# A minibinder against a Bradyrhizobium archetypum globin

This site on the Bradyrhizobium archetypum globin mixes hydrophobic side chains with acidic and small polar groups. A binder has to cover the greasy surface while leaving the polar groups either a partner or access to water. Here the binder is an 86-residue miniprotein. All structures and effects on binding described below are computed predictions, not laboratory measurements.

Target sequence: MTASSNPIERSFELAAERCTDLTPLVYRRLFDMHPEARTMFRTEGSELVRGSMLALAIDALLDLAGERSGHFRLIGSEVYSHDAYGTPRKLFVAFFGIIAQTLRDVIEPDWSDDIDAAWRKLLGDIESLIAAQ

Starting binder: QFSFLIAGLDDDEIFDFPWGSHLVRGIELSVDRNEGRGKRVFKQPRKYYIKLLEVLREKAKEKAKEDEEWRELLEKVEKMLKRLKQ

Computed backbone of the complex, before any changes:
């Protein structure tokens, strides 16, 4: 089987080998770093759907880091779909950084320089995509 | 149309359109990846997906009586539940 082609894909593949469920790790870090978000995610329905929504977010990230076939545009359109200012937009941007930090912790010591550089670039591209909106 | 965070929504909103269809798509992506139909980049225990789909199924049964979009969603949910429970 062919190994992953880019460092972003490789970081997720490594995490999948080391961690049976990324979802609670991502959301725990989100709430630790951004306590204001807890009130936005407190229902039973919100807990049930986190895994599915994270899967969609990862799909968009992989597209942005790869072919840019169209899925990544969901990141930009998400910002426009909300009227909220400040906290929701800032939280939305922070979410992708939270994913990166979570992956780094899960796959260390295999968080290589090329994975680090690719994630820094990807997060910068996301900020640019959101700002261009 | 999409929200990766579903921030600030109550349960009636979460399980309504368009989020109901996005939930199913997210599950399909994850299951397909676990079964080798895509990159092996994300896992979640299938029992959580089954619980989520059961909640969505009950909502869709009520709405599908008079709404074709809900009937189509119900069909997708039933197929995914059958797939996951085998």
């Amino acid at each position: 089987m062919t190994a992953s082609s880019n460092p972003i894909e490789r970081s997720f593949e490594l995490a999948a080998e080391r961690c049976t469920d990324l979802t609670p790790l991502v959301y725990r870090r989100l709430f630790d770093m951004h306590p204001e978000a807890r009130t936005m995610f407190r229902t039973e329905g919100s807990e049930l759907v986190r895994g599915s929504m994270l899967a969609l977010a990862i799909d968009a990230l992989l597209d942005l880091a790869g072919e840019r076939s169209g899925h990544f545009r969901l990141i930009g359109s998400e910002v426009y779909s909300h009227d909220a200012y400040g906290t929701p937009r800032k939280l939305f941007v922070a979410f992708f950084g939270i994913i990166a930090q979570t992956l780094r912790d899960v796959i260390e010591p295999d968080w290589s320089d090329d994975i680090d550089a690719a994630w820094r670039k990807l997060l910068g591209d996301i900020e640019s995509l959101i700002a261009a909106q | 149309q999409f929200s990766f965070l579903i921030a600030g929504l109550d349960d009636d909103e979460i399980f309504d359109f368009p989020w109901g269809s996005h939930l199913v798509r997210g599950i399909e992506l994850s299951v397909d990846r676990n079964e080798g139909r895509g990159k092996r980049v994300f896992k979640q225990p299938r029992k959580y997906y089954i619980k989520l789909l059961e909640v969505l199924r009950e909502k869709a049964k009520e709405k599908a009586k008079e709404d074709e979009e809900w009937r189509e969603l119900l069909e997708k949910v039933e197929k995914m539940l059958k797939r996951l429970k085998q």

Each variant is built on and compared with the reference, the best design so far. Substitutions are always in the binder, and target residues are marked as such.

## The N-terminal loop and helix 2

F15G and L52V shrink a loop residue and a helix 2 residue that both rest on target V49. If they are made, binding is likely to be poorer. The variant cannot be placed reliably on the target. Lost hydrophobic cover may be responsible, though neither substitution is isolated.

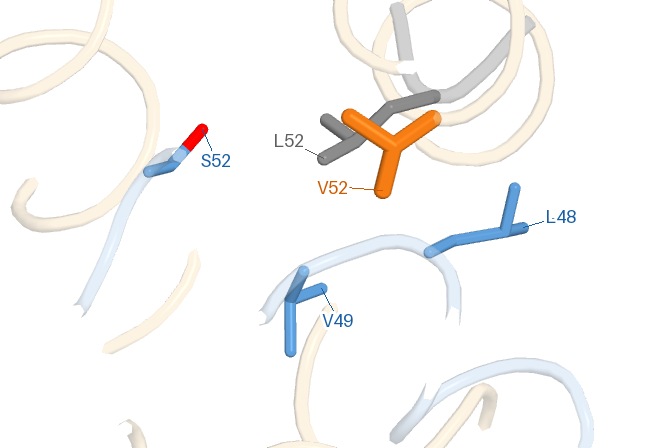
L52V overlaid on the earlier pose near target L48, V49 and S52, with the old side chain gray, the new one orange and target residues blue. Each close-up shows one of several predicted models, with close polar atoms joined by dashes; the text follows the consensus of the predictions, so the two can differ.

I6R puts a charge in the loop, where isoleucine lies against target M53. According to the prediction, the binder holds the target no better or worse. Arginine finds no lasting partner, but binder F2 reaches target L56, which may compensate. The reference keeps I6.

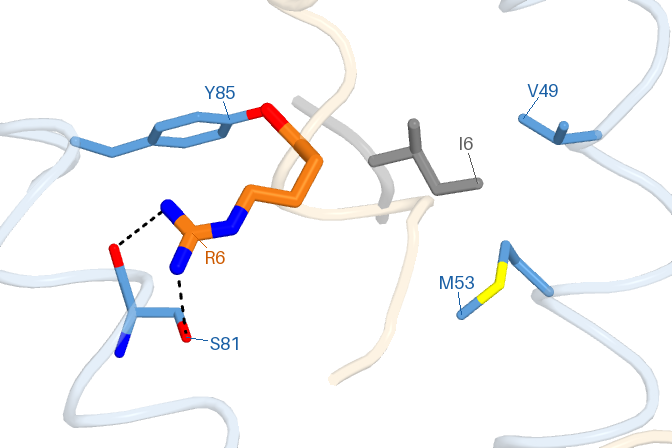
I6R near target V49, M53, S81 and Y85.

F4I and K51S replace a ring nestled among target L56, A57, L74, I75, F92 and F96, and a lysine lying on target L48. With both in place, predicted binding is about the same, and neither is kept. I4 loses target L56 and the aromatics but makes a backbone hydrogen bond to target E78, while S51 only grazes target L48. A new salt bridge from binder K47 to target D21 may help offset the losses.

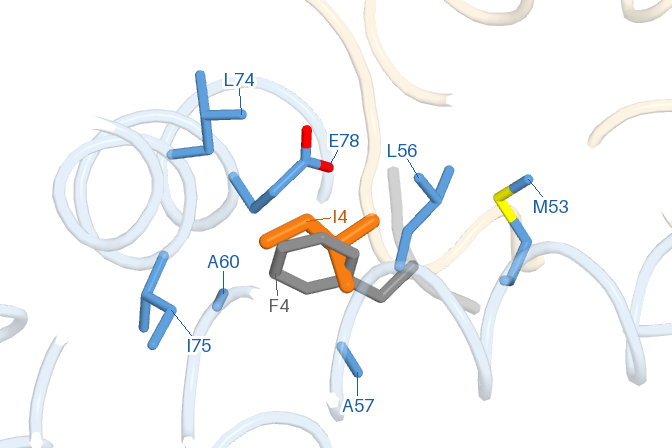
F4I among target L56, A57, L74, I75 and E78.

R40I replaces a helix 2 arginine that just brushes target E13 and A16. When it is introduced, predicted binding declines sharply, and no dependable pose emerges. Such light contacts do not explain this, although positive charge may matter near an acidic surface.

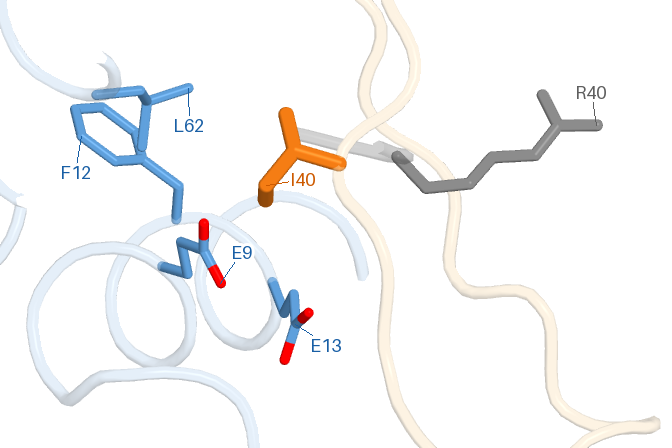
R40I near target E9, F12, E13 and L62.

F2S removes a ring from target L74, and R40Q neutralizes the arginine near target E13 and A16. If both are made, binding is expected to be poorer. The placement is again uncertain, and lost packing or lost charge could be the cause.

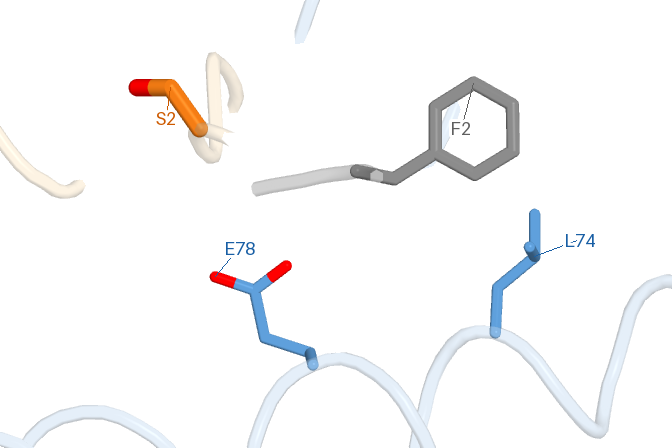
F2S overlaid on the earlier pose, beside target L74 and E78.

## Around target S52, G45 and I58

Y49H exchanges a helix 2 tyrosine that scarcely reaches target S52. According to the prediction, it makes the binder better at holding the target, and this variant becomes the reference. H49 sits against target S52 and hydrogen-bonds to it through both side chain and backbone, suggesting that the smaller polar ring suits the serine hydroxyl. Binder R33 and Q44 also gain hydrogen bonds to target S69 and D21, respectively.

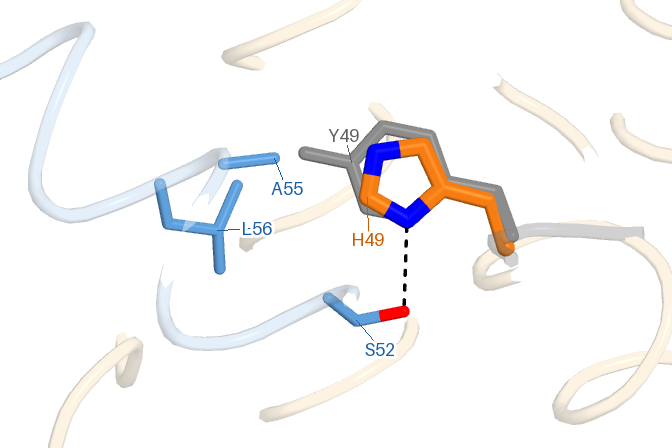
Y49H near target S52, A55 and L56, with the old binder overlaid on the new pose.

F15Y adds a hydroxyl to the loop ring, which now rests on target G45. With it in place, the modelled binder binds worse. Y15 keeps no stable contact, and binder R33 trades its salt bridge with target D63 for one with target D59. The hydroxyl may be hard to accommodate so near the target backbone.

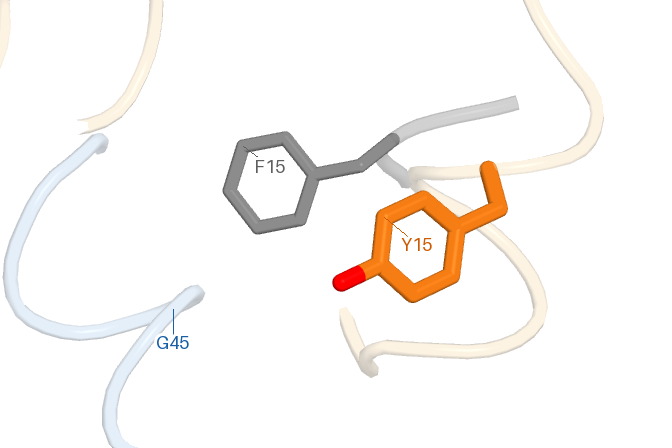
F15Y beside target G45.

F42L shrinks a ring touching target F12, A15, A16, L22 and I58, while H49Y removes the histidine bonded to target S52. When both enter the reference, predicted binding declines. L42 retains only target I58, and Y49 lies on target S52 and A55 without hydrogen bonds. Either loss could account for the result.

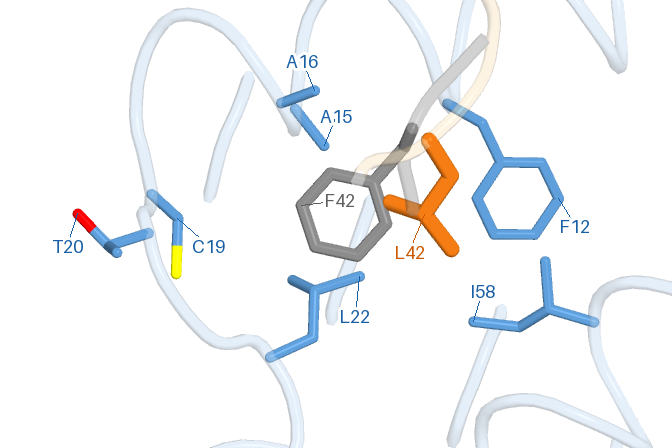
F42L among target F12, A15, A16, L22 and I58.

V24L alters a helix 1 residue with no regular target partner, and R40K alters the arginine grazing target E13. If they are made, binding is likely to be comparable, so the reference stands. L24 likewise finds no partner, and K40 brushes target A16. Lysine may suffice because it preserves the charge.

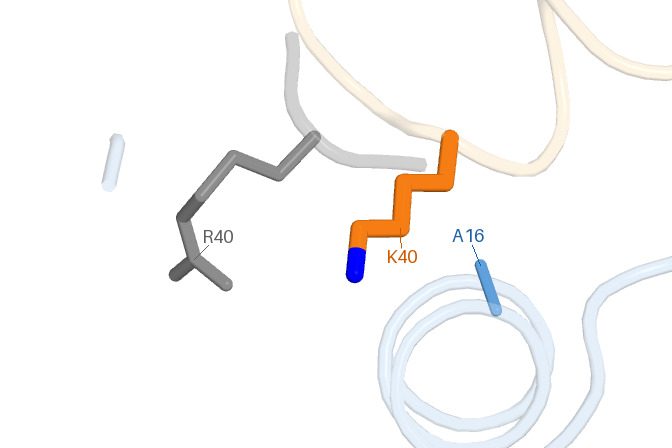
R40K beside target A16, with the old binder overlaid on the new pose.

L9K and F15Y change loop residues resting on target Y85 and G45, respectively. The prediction is that the binder holds the target less well. K9 only skims target Y85, and Y15 skims target G45, L48 and V49. Since F15Y is unfavorable alone, the lysine's share is unclear.

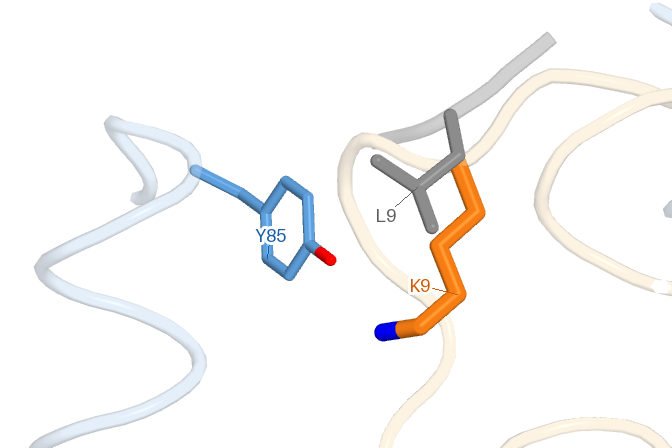
L9K beside target Y85.

L23V shortens a helix 1 residue grazing target V49, and F42V replaces the ring spanning target F12, A15, A16, L22 and I58. With both in place, computed binding is worse. V23 has no persistent contact and V42 keeps only target F12 and I58, so valine may be too short at either position.

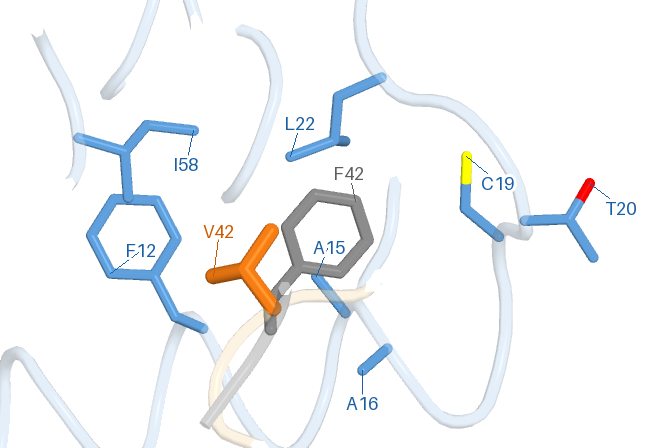
F42V among target F12, A15, A16, L22 and I58.

R40K alone swaps the arginine that lightly touches target E13. When it is introduced, predicted binding holds steady, and R40 stays. Lysine makes the same glancing contact. Set beside isoleucine and glutamine, this suggests that charge matters more here than exact shape.

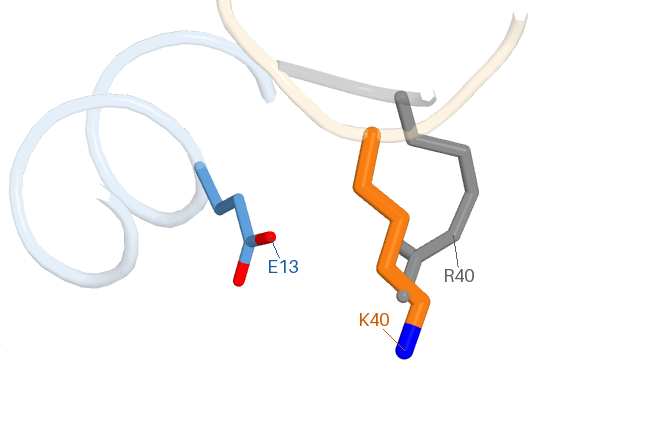
R40K beside target E13.

F42L and P45A replace the ring lodged between target F12, L22 and I58 and a proline lying on target D21. If both are made, binding is likely to be better, and the pair joins Y49H in the reference. L42 meets target A55, I58 and D59, while A45 grazes target G51 and A55. Binder R40 and V41 take up target A16 and F12. Removing the proline may let helix 2 settle differently, but P45A is not tested alone.

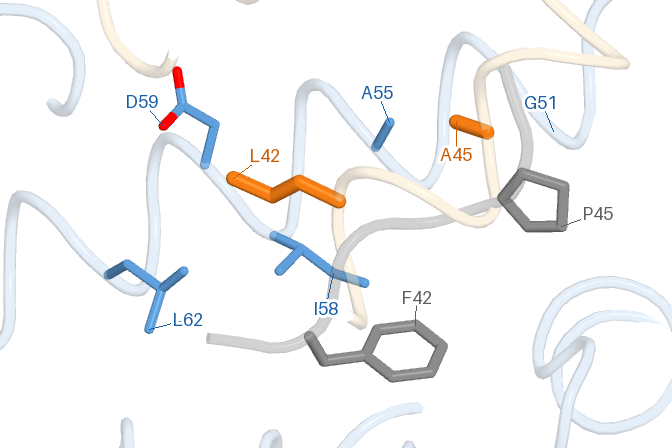
F42L and P45A near target G51, A55, I58 and D59, with the old binder overlaid on the new pose.

## The target surface from F41 to D59

F15Y and H49Y alter the ring on target G45 and the histidine bonded to target S52. According to the prediction, the binder becomes far worse at holding the target. Y15 just brushes target L48 and V49, and Y49 shifts to target A55 and L56. Binder D11 loses its hydrogen bonds to target T43 and G45, so both loop and helix appear disturbed.

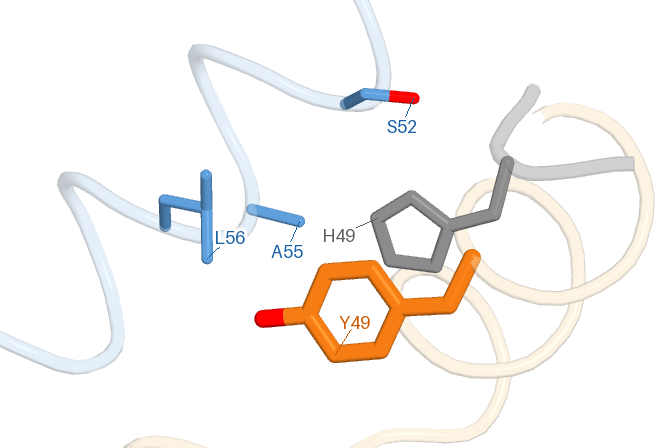
H49Y near target S52, A55 and L56.

F15Y alone revisits the ring on target G45 in this reference. With it in place, modelled binding is far worse. Y15 hydrogen-bonds to the backbone of target G45, but binder I14 leaves target G45 and S46, and binder W19 loses its bond to target Y85. The new bond apparently cannot repay the disruption around it.

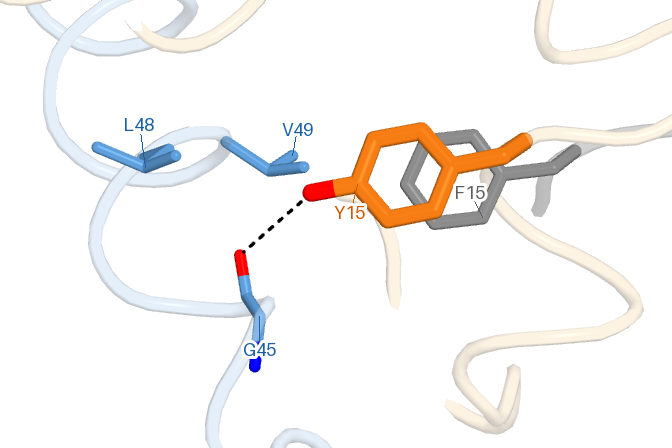
F15Y near target G45, L48 and V49.

H49Y alone replaces the histidine paired with target S52. When it enters the reference, predicted binding declines. Tyrosine lies on target A55 and L56 instead, supporting the idea that the serine hydrogen bond is worth more than this packing.

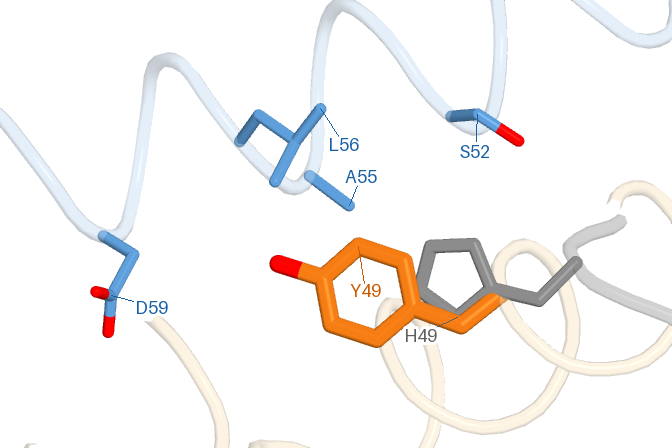
H49Y near target S52, A55, L56 and D59.

L5Y changes a leucine that touches target F41 and H82, with a backbone bond to the latter, and H49F changes the partner of target S52. If both are made, binding is likely to be far poorer. Y5 moves to target Y85, and F49 to target A55 and L56. Each gives up a hydrogen bond, so both may contribute.

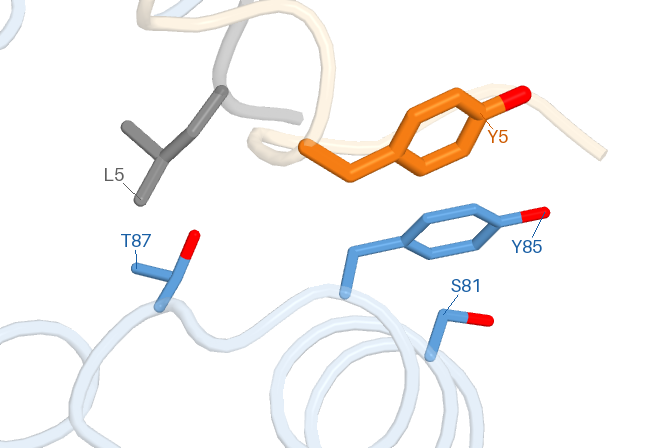
L5Y near target S81, Y85 and T87, with the old binder overlaid on the new pose.

L52F enlarges the helix 2 residue resting on target V49. According to the prediction, the binder holds the target better, and the substitution is carried forward. F52 covers target L48 as well as V49, and binder S30 regains a hydrogen bond to target D59. The broader ring probably buries more of this hydrophobic patch.

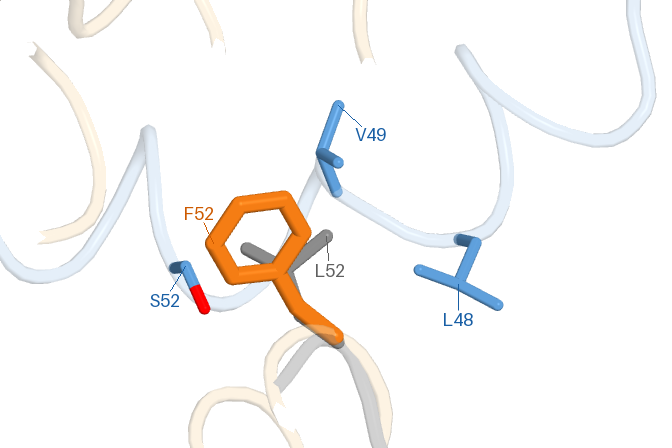
L52F near target L48, V49 and S52.

L42I moves the branch point of the side chain touching target A55, I58 and D59. With it in place, predicted binding is about the same, and leucine stays. Isoleucine keeps the same partners, so either shape seems to fit.

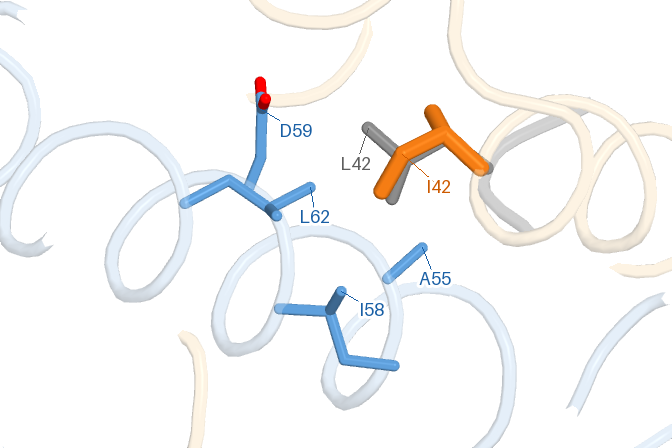
L42I near target A55, I58, D59 and L62.

## The whole interface

The best design overall carries F42L, P45A, Y49H and L52F, and is predicted to bind far better than the start, with a confidently modelled interface.

Final binder: QFSFLIAGLDDDEIFDFPWGSHLVRGIELSVDRNEGRGKRVLKQARKYHIKFLEVLREKAKEKAKEDEEWRELLEKVEKMLKRLKQ

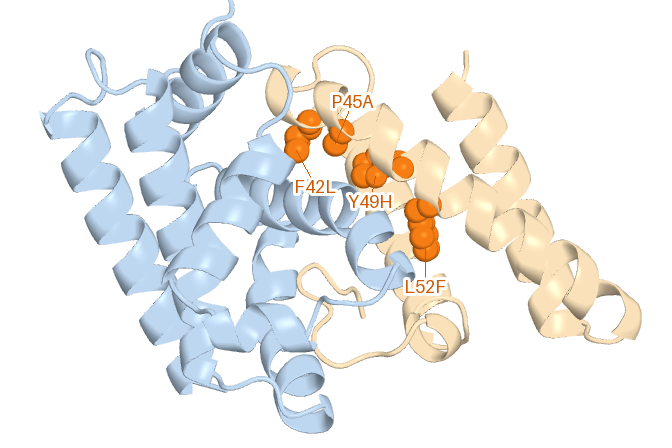
The final complex, with the target pale blue, the binder pale orange and side chains that differ from the start as orange spheres.

In the binder's loop, the predictions favor hydrophobic side chains: phenylalanine or isoleucine at 4 against target L74 and I75, L5 by target F41 and H82, and F15 against target G45. Polar contacts accompany these in the model, from binder D11 to target T43 and G45, and from binder R33 to target D59 and D63.

On helix 2, they favor a positive charge at 40, histidine at 49 to bond with target S52, and phenylalanine at 52 over target L48 and V49. Leucine or isoleucine at 42 suits target I58 when paired with alanine at 45.

They disfavor tyrosine at 15 or 49 and isoleucine at 40. On the weaker evidence of paired substitutions, they also argue against shrinking 15 and 52 together or 23 and 42 together, and against F2S with R40Q or L5Y with H49F.